# Antibody variants against a bacterial TOBE domain protein

The target, a bacterial TOBE domain protein: MKLSARNILAGKVTAVETGNVTTHVKIDIGGTVVTASITNEAAADLALKVGDEACAIIKASDVIVGKN

The starting antibody Fv, numbered sequentially along each chain: VH: QVQLVESGGGVVRPGRSLRLSCAASGFTFSNYNMNWVRQAPGKGLEWVAYINNDGSNKYYRDSVKGRFTISRDDSKNTLYLQMNSLRTEDTAVYYCARDLFEIDDPDLSLIILGVWGLGTTVTVSS VL: DIVMTQSPLSLSVTPGEPASISCRSSQSLQEPNTVALLDWYLQKPGHSPQLLIYLVSLRASGVPDRFSGSGSGTEYTLKISRVEAEDVGVYYCMQSYEVPPTFGQGTKLEIK

Co-folded model of the target and the binder:
């Protein structure tokens, strides 16, 4: 049985913006930027800094396919 | 300080039961998936069981399925492993391990063992 | 179950010299064009294991940059550019691509 976290996209942190409760993290995954919103606790645990290598991890069932 | 402390280990004869506890502190316990990993004396690491953040999904290694039950009580910040019908091959140090990442979707499963407890020793011998 | 095979099973290294540990899986640990679910753990003598490298190449918090990971498919490598005394212990690779997660046998690193 495979685990559900199947889209693991390598990238580089371009922004870490700490708010009151959540931290917004931007990750460049090869020319496209993905934005994540995580708790301040999670951001501190990962010790995220701009320039760090990181991954965007996305559950496959959360990806919505649109078509023109 | 993120900390995991296991207890409940001991020396028992085959066929008996033990319940292991893992007391968690320094993080929001209900936001994390949890695991048990064991290590037999002089041997390598062996994953035992997983429970997701809300307790709705549980996985076990085949050799313990039907005998061991993983559970959690988020009001007590405690992870449990109920071990029934113990065998000599269950002899090991048992580690509680927290996933590296905070999870808010109980259907998202990922196992990266970011934080480890101190271990508790279980010896099953006749 | 996915079998993880490490080599060497032990190595003895002069301080300041590099070390390399390989891990091979019985099947691919990744979806095409994504990162593999392959991690490295270190267990120092008398201690609990600790996460060292996750998702092939990402260092856990506090892990020095002399540790690096690489690989894809079925072949993965952990490198230590200059071994120090505190690097002594047993290194394990682990896959979590499928349940059950499985560890390699471990590689014991010692100082000459």
């Amino acid at each position: 049985m495979k685990l559900s976290a199947r889209n693991i996209l390598a990238g580089k942190v371009t922004a870490v913006e700490t708010g009151n409760v959540t931290t917004h993290v931007k990750i460049d995954i090869g020319g496209t930027v993905v934005t994540a919103s995580i708790t301040n606790e999670a951001a501190a645990d990962l010790a995220l800094k701009v320039g760090d290598e990181a991954c965007a991890i996305i559950k496959a069932s959360d990806v919505i396919v649109g078509k023109n | 300080q993120v900390q995991l402390v296991e207890s409940g280990g001991g020396v028992v004869r085959p066929g008996r039961s033990l319940r292991l506890s893992c007391a968690a502190s320094g993080f929001t316990f209900s936001n994390y998936n949890m695991n048990w990993v064991r290590q037999a004396p002089g041997k390598g690491l062996e994953w035992v069981a997983y429970i997701n953040n809300d307790g709705s999904n549980k996985y076990y290694r085949d050799s313990v399925k039907g005998r061991f039950t993983i559970s959690r009580d988020d009001s007590k910040n405690t992870l449990y492993l109920q071990m029934n019908s113990l065998r000599t091959e269950d002899t090991a140090v048992y580690y509680c391990a927290r996933d590296l990442f905070e999870i808010d979707d109980p259907d998202l499963s990922l196992i990266i063992l970011g934080v480890w407890g101190l271990g508790t020793t279980v010896t099953v011998s006749s | 179950d996915i079998v993880m095979t490490q080599s060497p099973l032990s190595l003895s290294v002069t301080p300041g010299e590099p070390a390399s540990i390989s891990c091979r899986s019985s099947q691919s640990l990744q979806e095409p064009n994504t990162v593999a679910l392959l991690d490295w753990y270190l267990q120092k003598p008398g201690h609990s294991p600790q996460l060292l490298i996750y998702l092939v190449s990402l260092r856990a918090s506090g892990v020095p940059d002399r540790f690096s990971g690489s690989g894809s498919g079925t072949e993965y490598t952990l490198k230590i550019s200059r071994v120090e005394a505190e690097d002594v212990g047993v290194y394990y690779c682990m896959q979590s691509y499928e349940v059950p997660p499985t560890f390699g046998q471990g590689t014991k690193l010692e100082i000459k």

Structures and effects alike are computed, so each verdict rests on a prediction rather than a laboratory measurement.

## Heavy p.Thr28Asp and p.Asp107Glu

Together, heavy p.Thr28Asp and p.Asp107Glu leave predicted binding about the same. In CDR-H3, the longer Glu107 keeps a backbone hydrogen bond to target Ser4 and adds a salt bridge to target Lys59. In CDR-H1, Asp28 gives up threonine's hydrogen bonds to target Glu41. Other contacts also lapse, including the salt bridge from heavy Arg98 to target Asp45. Gains and losses may cancel, and the starting design remains the current lead.

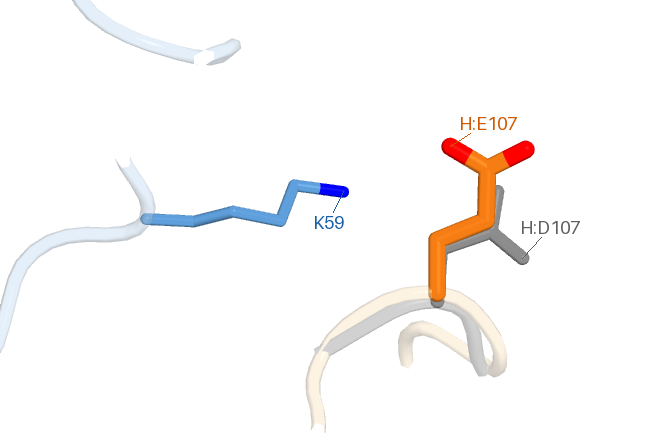
Heavy p.Asp107Glu beside target Lys59, with the old side chain in gray, the new one in orange and the target in blue. In every panel, a dashed line is a polar contact in that particular model; the discussion ignores those that don't recur across predictions.

## Light p.Leu55Asp

Light p.Leu55Asp is predicted to diminish binding and is set aside. This CDR-L2 leucine rests against target Ile8 and Cys55. The variant cannot be placed reliably on the target, so its contacts are unknown, but a carboxylate would probably pay heavily for shedding water against such a nonpolar patch.

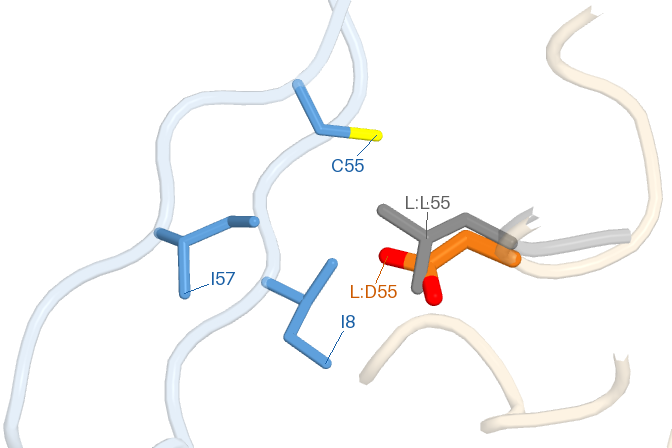
Light p.Leu55Asp, overlaid on the earlier design's pose, with target Ile8, Cys55 and Ile57.

## Heavy p.Ile111Val

Predicted binding is essentially unchanged by heavy p.Ile111Val in CDR-H3. Valine is one carbon smaller but still meets target Leu3, although heavy Ser109 stops packing against that residue. Either branched side chain seems adequate, and the current lead keeps isoleucine.

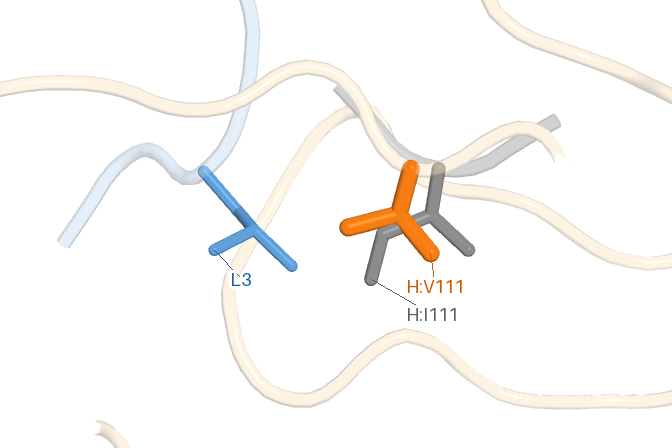
Heavy p.Ile111Val next to target Leu3.

## Heavy p.Asp105Ser and p.Leu108Asp

Pairing heavy p.Asp105Ser with p.Leu108Asp makes little difference to predicted binding, and neither is kept. In the current lead's CDR-H3, Asp105 forms a salt bridge with target Lys59 while lying near the like charge of target Asp62, and Leu108 touches target Ala5 and Lys59. The variant's modelled position is too uncertain to explain why replacing both appears tolerated.

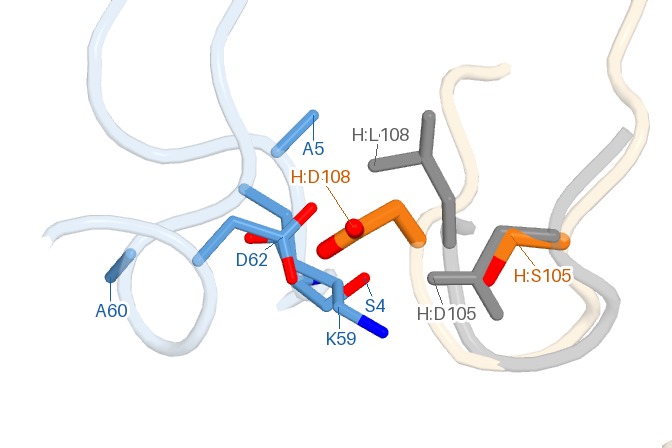
Heavy p.Asp105Ser and p.Leu108Asp, overlaid on the earlier design's pose, with target Ser4, Ala5, Lys59, Ala60 and Asp62.

## Heavy p.Ser109Asp

Heavy p.Ser109Asp is predicted to be roughly neutral and is not adopted. This CDR-H3 position loses its side-chain hydrogen bonds to target Ser4, but retains its backbone bonds to target Ser4 and Ala5 and its packing against target Leu3. The main chain may therefore matter more here than the hydroxyl. Farther away, the links from heavy Thr28 and Arg98 to target Glu41 and Asp45 disappear without evident cost.

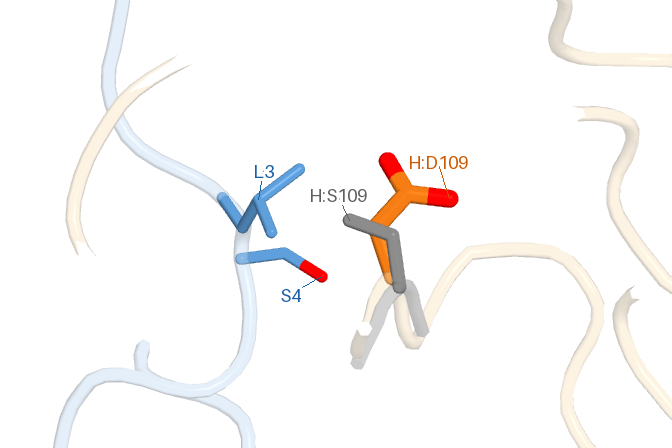
Heavy p.Ser109Asp with target Leu3 and Ser4.

## Light p.Thr34Ser and p.Leu58Ile

The combination of light p.Thr34Ser and p.Leu58Ile is predicted to boost binding and becomes the current lead. In CDR-L1, Thr34 only grazes target Arg6 and Ile8, whereas Ser34 hydrogen-bonds to the backbone of both. Removing a methyl group may let the hydroxyl approach more closely. In CDR-L2, Ile58 keeps leucine's contacts with target Ala54 and Cys55 but loses target Glu53. The new hydrogen bonds are a plausible cause, though neither mutation is tested alone.

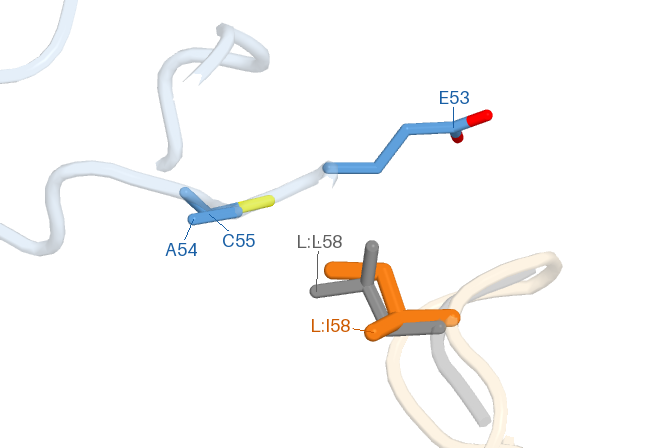
Light p.Leu58Ile beside target Glu53, Ala54 and Cys55.

## Heavy p.Tyr59Val

With heavy p.Tyr59Val, predicted binding holds steady. Both side chains lie against target Met1, suggesting that this CDR-H2 contact needs some nonpolar surface but no aromatic ring. Tyrosine stays in the current lead.

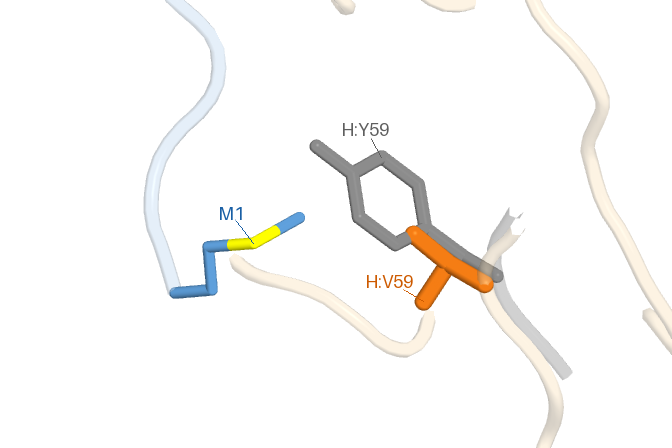
Heavy p.Tyr59Val next to target Met1.

## Heavy p.Tyr32Arg

A large boost in binding is predicted for heavy p.Tyr32Arg. This CDR-H1 tyrosine hydrogen-bonds to target Asp45 in the starting design, but in the current lead it merely brushes target Glu41 and Ala42. Arginine forms a salt bridge with target Asp45, and its long, positive side chain appears well suited to this acidic helix. Although a few CDR-H3 contacts are lost, including hydrogen bonds to target Ser4, the variant becomes the current lead.

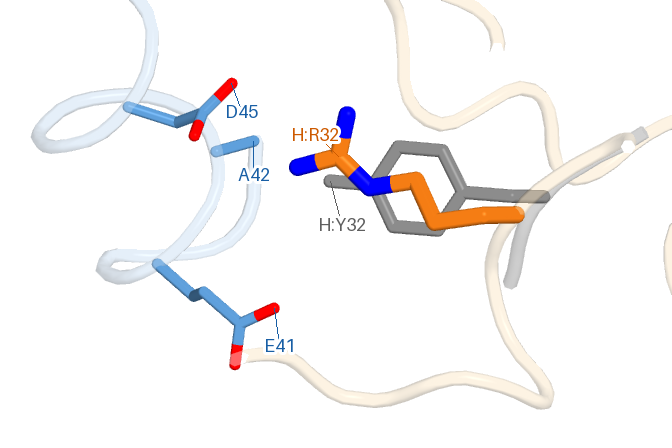
Heavy p.Tyr32Arg with target Glu41, Ala42 and Asp45.

## Heavy p.Arg32Tyr and light p.Leu37Val

Heavy p.Arg32Tyr with light p.Leu37Val is predicted to diminish binding, so the current lead stands. The restored tyrosine exchanges the salt bridge to target Asp45 for a glancing contact with target Glu41. In CDR-L1, the shorter Val37 scarcely reaches target Ile8, against which leucine packs. The preceding variant suggests that losing arginine is enough to explain the decline, leaving valine's own effect unresolved.

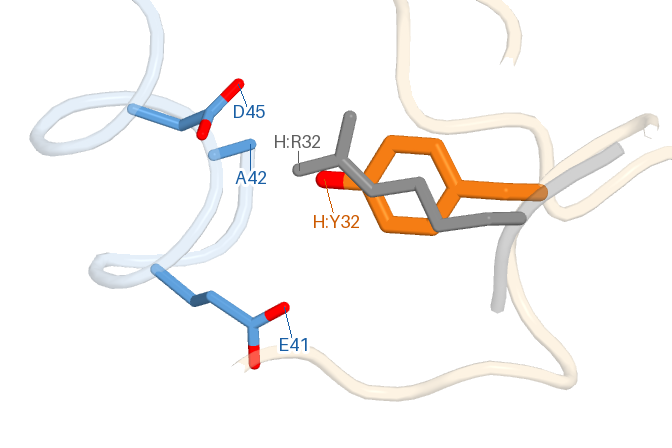
Heavy p.Arg32Tyr with target Glu41, Ala42 and Asp45.

## Light p.Ser57His

No appreciable change in binding is predicted for light p.Ser57His, which is not retained. Histidine makes a hydrogen bond from CDR-L2 to target Glu53, which serine only skims. Such a bond may gain little if it simply replaces bonds to water.

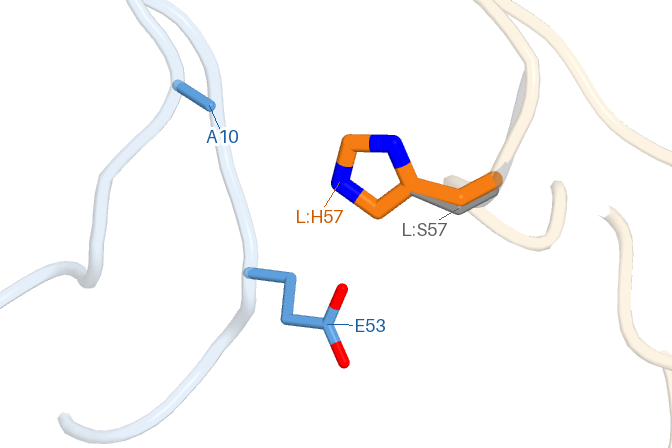
Light p.Ser57His near target Ala10 and Glu53.

## Heavy p.Glu102Arg

Heavy p.Glu102Arg is predicted to diminish binding sharply and is dropped. This CDR-H3 glutamate hydrogen-bonds to target Thr39 and fits against target Thr39 and Ala42, despite the nearby negative charge of target Glu41. The variant yields no dependable model of the complex, but bulky arginine may spoil that close fit. Opposite charge alone is apparently not enough along this helix.

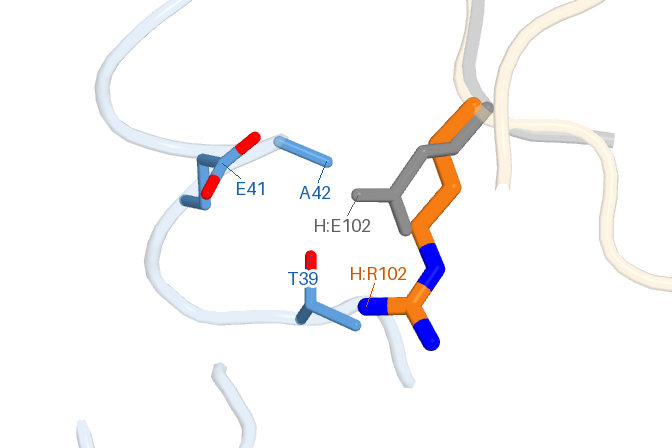
Heavy p.Glu102Arg, overlaid on the earlier design's pose, with target Thr39, Glu41 and Ala42.

## Heavy p.Arg98Lys and light p.Pro101Met

Predicted binding is greatly diminished by heavy p.Arg98Lys with light p.Pro101Met, and neither goes forward. At the base of CDR-H3, lysine fails to keep arginine's salt bridge to target Asp45. Light position 101, in CDR-L3, has no lasting target contact as either residue. Earlier variants lose the same bridge with little effect, so contacts alone do not explain this result. Either mutation might disturb the shape of its loop.

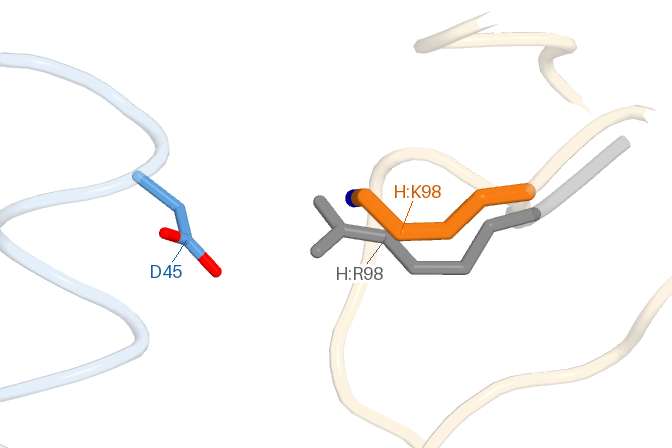
Heavy p.Arg98Lys beside target Asp45.

## Heavy p.Asp104Leu and light p.Ile58Leu

Heavy p.Asp104Leu and light p.Ile58Leu are together predicted to boost binding, and both enter the current lead. In CDR-H3, Asp104 has no consistent target partner, while Leu104 lightly touches target Thr39. The restored light Leu58 keeps its contact with target Ala54 and regains target Glu53. Better packing, or less negative charge near an acidic surface, could contribute, but the two effects cannot be separated.

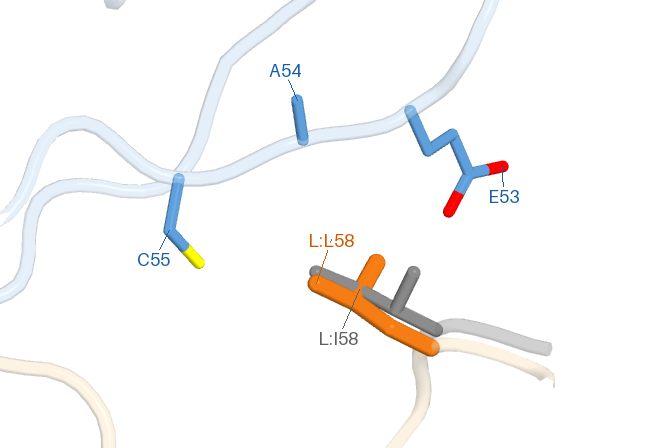
Light p.Ile58Leu beside target Glu53, Ala54 and Cys55.

## Heavy p.Arg32His and p.Asp105Asn

Combining heavy p.Arg32His with p.Asp105Asn is predicted to diminish binding, and the current lead is unchanged. Histidine, shorter than arginine and mostly uncharged, loses the salt bridge to target Asp45. Heavy Asn105 gives up the bridge to target Lys59 but turns a like-charge approach to target Asp62 into a hydrogen bond. Earlier results make the lost arginine a likely contributor, although this variant does not isolate it.

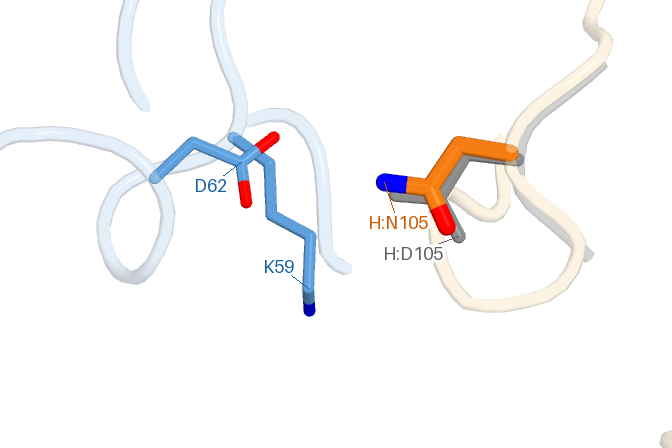
Heavy p.Asp105Asn with target Lys59 and Asp62.

## Heavy p.Phe101Leu

A boost in binding is predicted for heavy p.Phe101Leu, which joins the current lead. This CDR-H3 phenylalanine contacts target Leu46 and Ile57, whereas leucine keeps only the former. Elsewhere, heavy Tyr59 gains contact with target Leu3, and light Glu31 and Ser34 lose contacts with target Arg6. These shifts do not clearly explain the gain, though a smaller side chain may let the loop settle more easily.

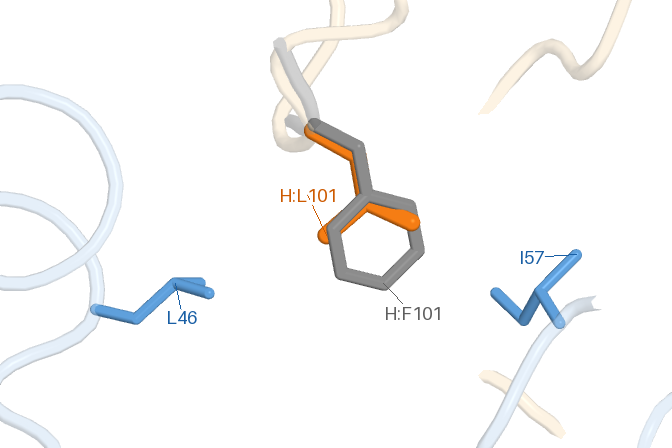
Heavy p.Phe101Leu near target Leu46 and Ile57.

## Light p.Leu37Tyr

Light p.Leu37Tyr is predicted to diminish binding and is left out. Tyrosine preserves leucine's contact with target Ile8 and adds both packing and a hydrogen bond to target Arg6. The contacts thus give no reason for the decline, although the larger ring might crowd CDR-L1.

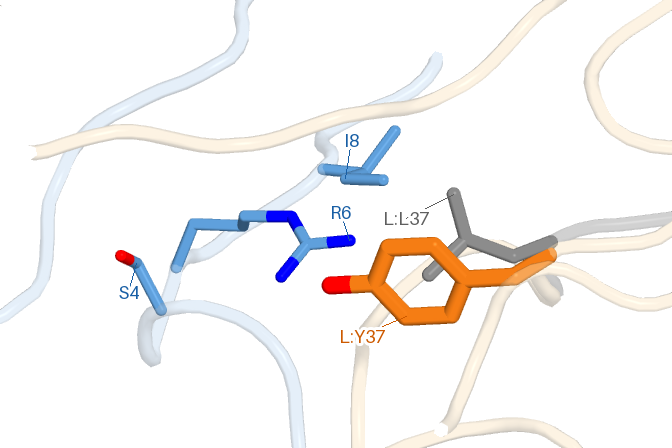
Light p.Leu37Tyr with target Ser4, Arg6 and Ile8.

## The resulting design

The best design overall carries heavy p.Tyr32Arg, p.Phe101Leu and p.Asp104Leu with light p.Thr34Ser. Together they are predicted to boost binding greatly over the start, and the interface is modelled with confidence.

Its sequence: VH: QVQLVESGGGVVRPGRSLRLSCAASGFTFSNRNMNWVRQAPGKGLEWVAYINNDGSNKYYRDSVKGRFTISRDDSKNTLYLQMNSLRTEDTAVYYCARDLLEILDPDLSLIILGVWGLGTTVTVSS VL: DIVMTQSPLSLSVTPGEPASISCRSSQSLQEPNSVALLDWYLQKPGHSPQLLIYLVSLRASGVPDRFSGSGSGTEYTLKISRVEAEDVGVYYCMQSYEVPPTFGQGTKLEIK

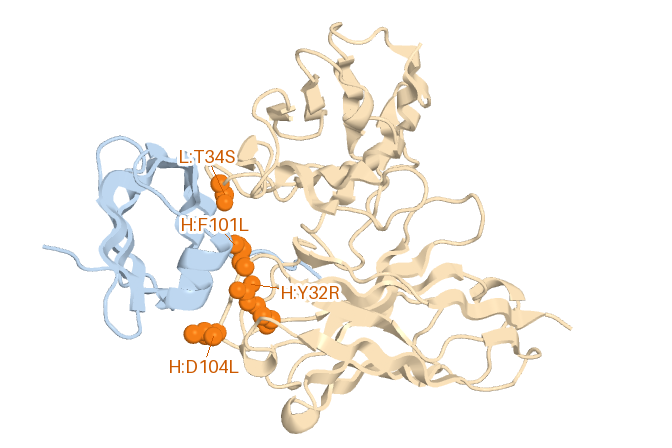
The whole final complex, with the target in pale blue, the antibody in pale orange and side chains that differ from the start as orange spheres.

## What the target asks of a binder

At the target's acidic helix, the predictions most clearly favor arginine at heavy 32, which joins heavy Arg98 in pairing with target Asp45. Nearby they favor glutamate over arginine at heavy 102, against target Thr39 and Ala42, and leucine over phenylalanine at heavy 101, which shares target Leu46 with heavy Leu100.

On the target's strands, the favored design sets aliphatic side chains, light Val35, Leu37, Leu55 and Leu58, over the patch around target Ile8 and Cys55. Light Ser34 adds a hydrogen bond to the target backbone, though it, like heavy Leu104, is supported only as half of a pair. The target's N-terminal segment is held by light Glu31 and CDR-L3 residues 97 to 99, with nonpolar help from heavy 59 and 111, each of which tolerates valine.

The predictions argue against aspartate at light 55, tyrosine at light 37, giving up heavy Arg32, and combining heavy p.Arg98Lys with light p.Pro101Met. They favor matching size and charge to each site, since an added contact or a nearby opposite charge does not by itself ensure stronger predicted binding.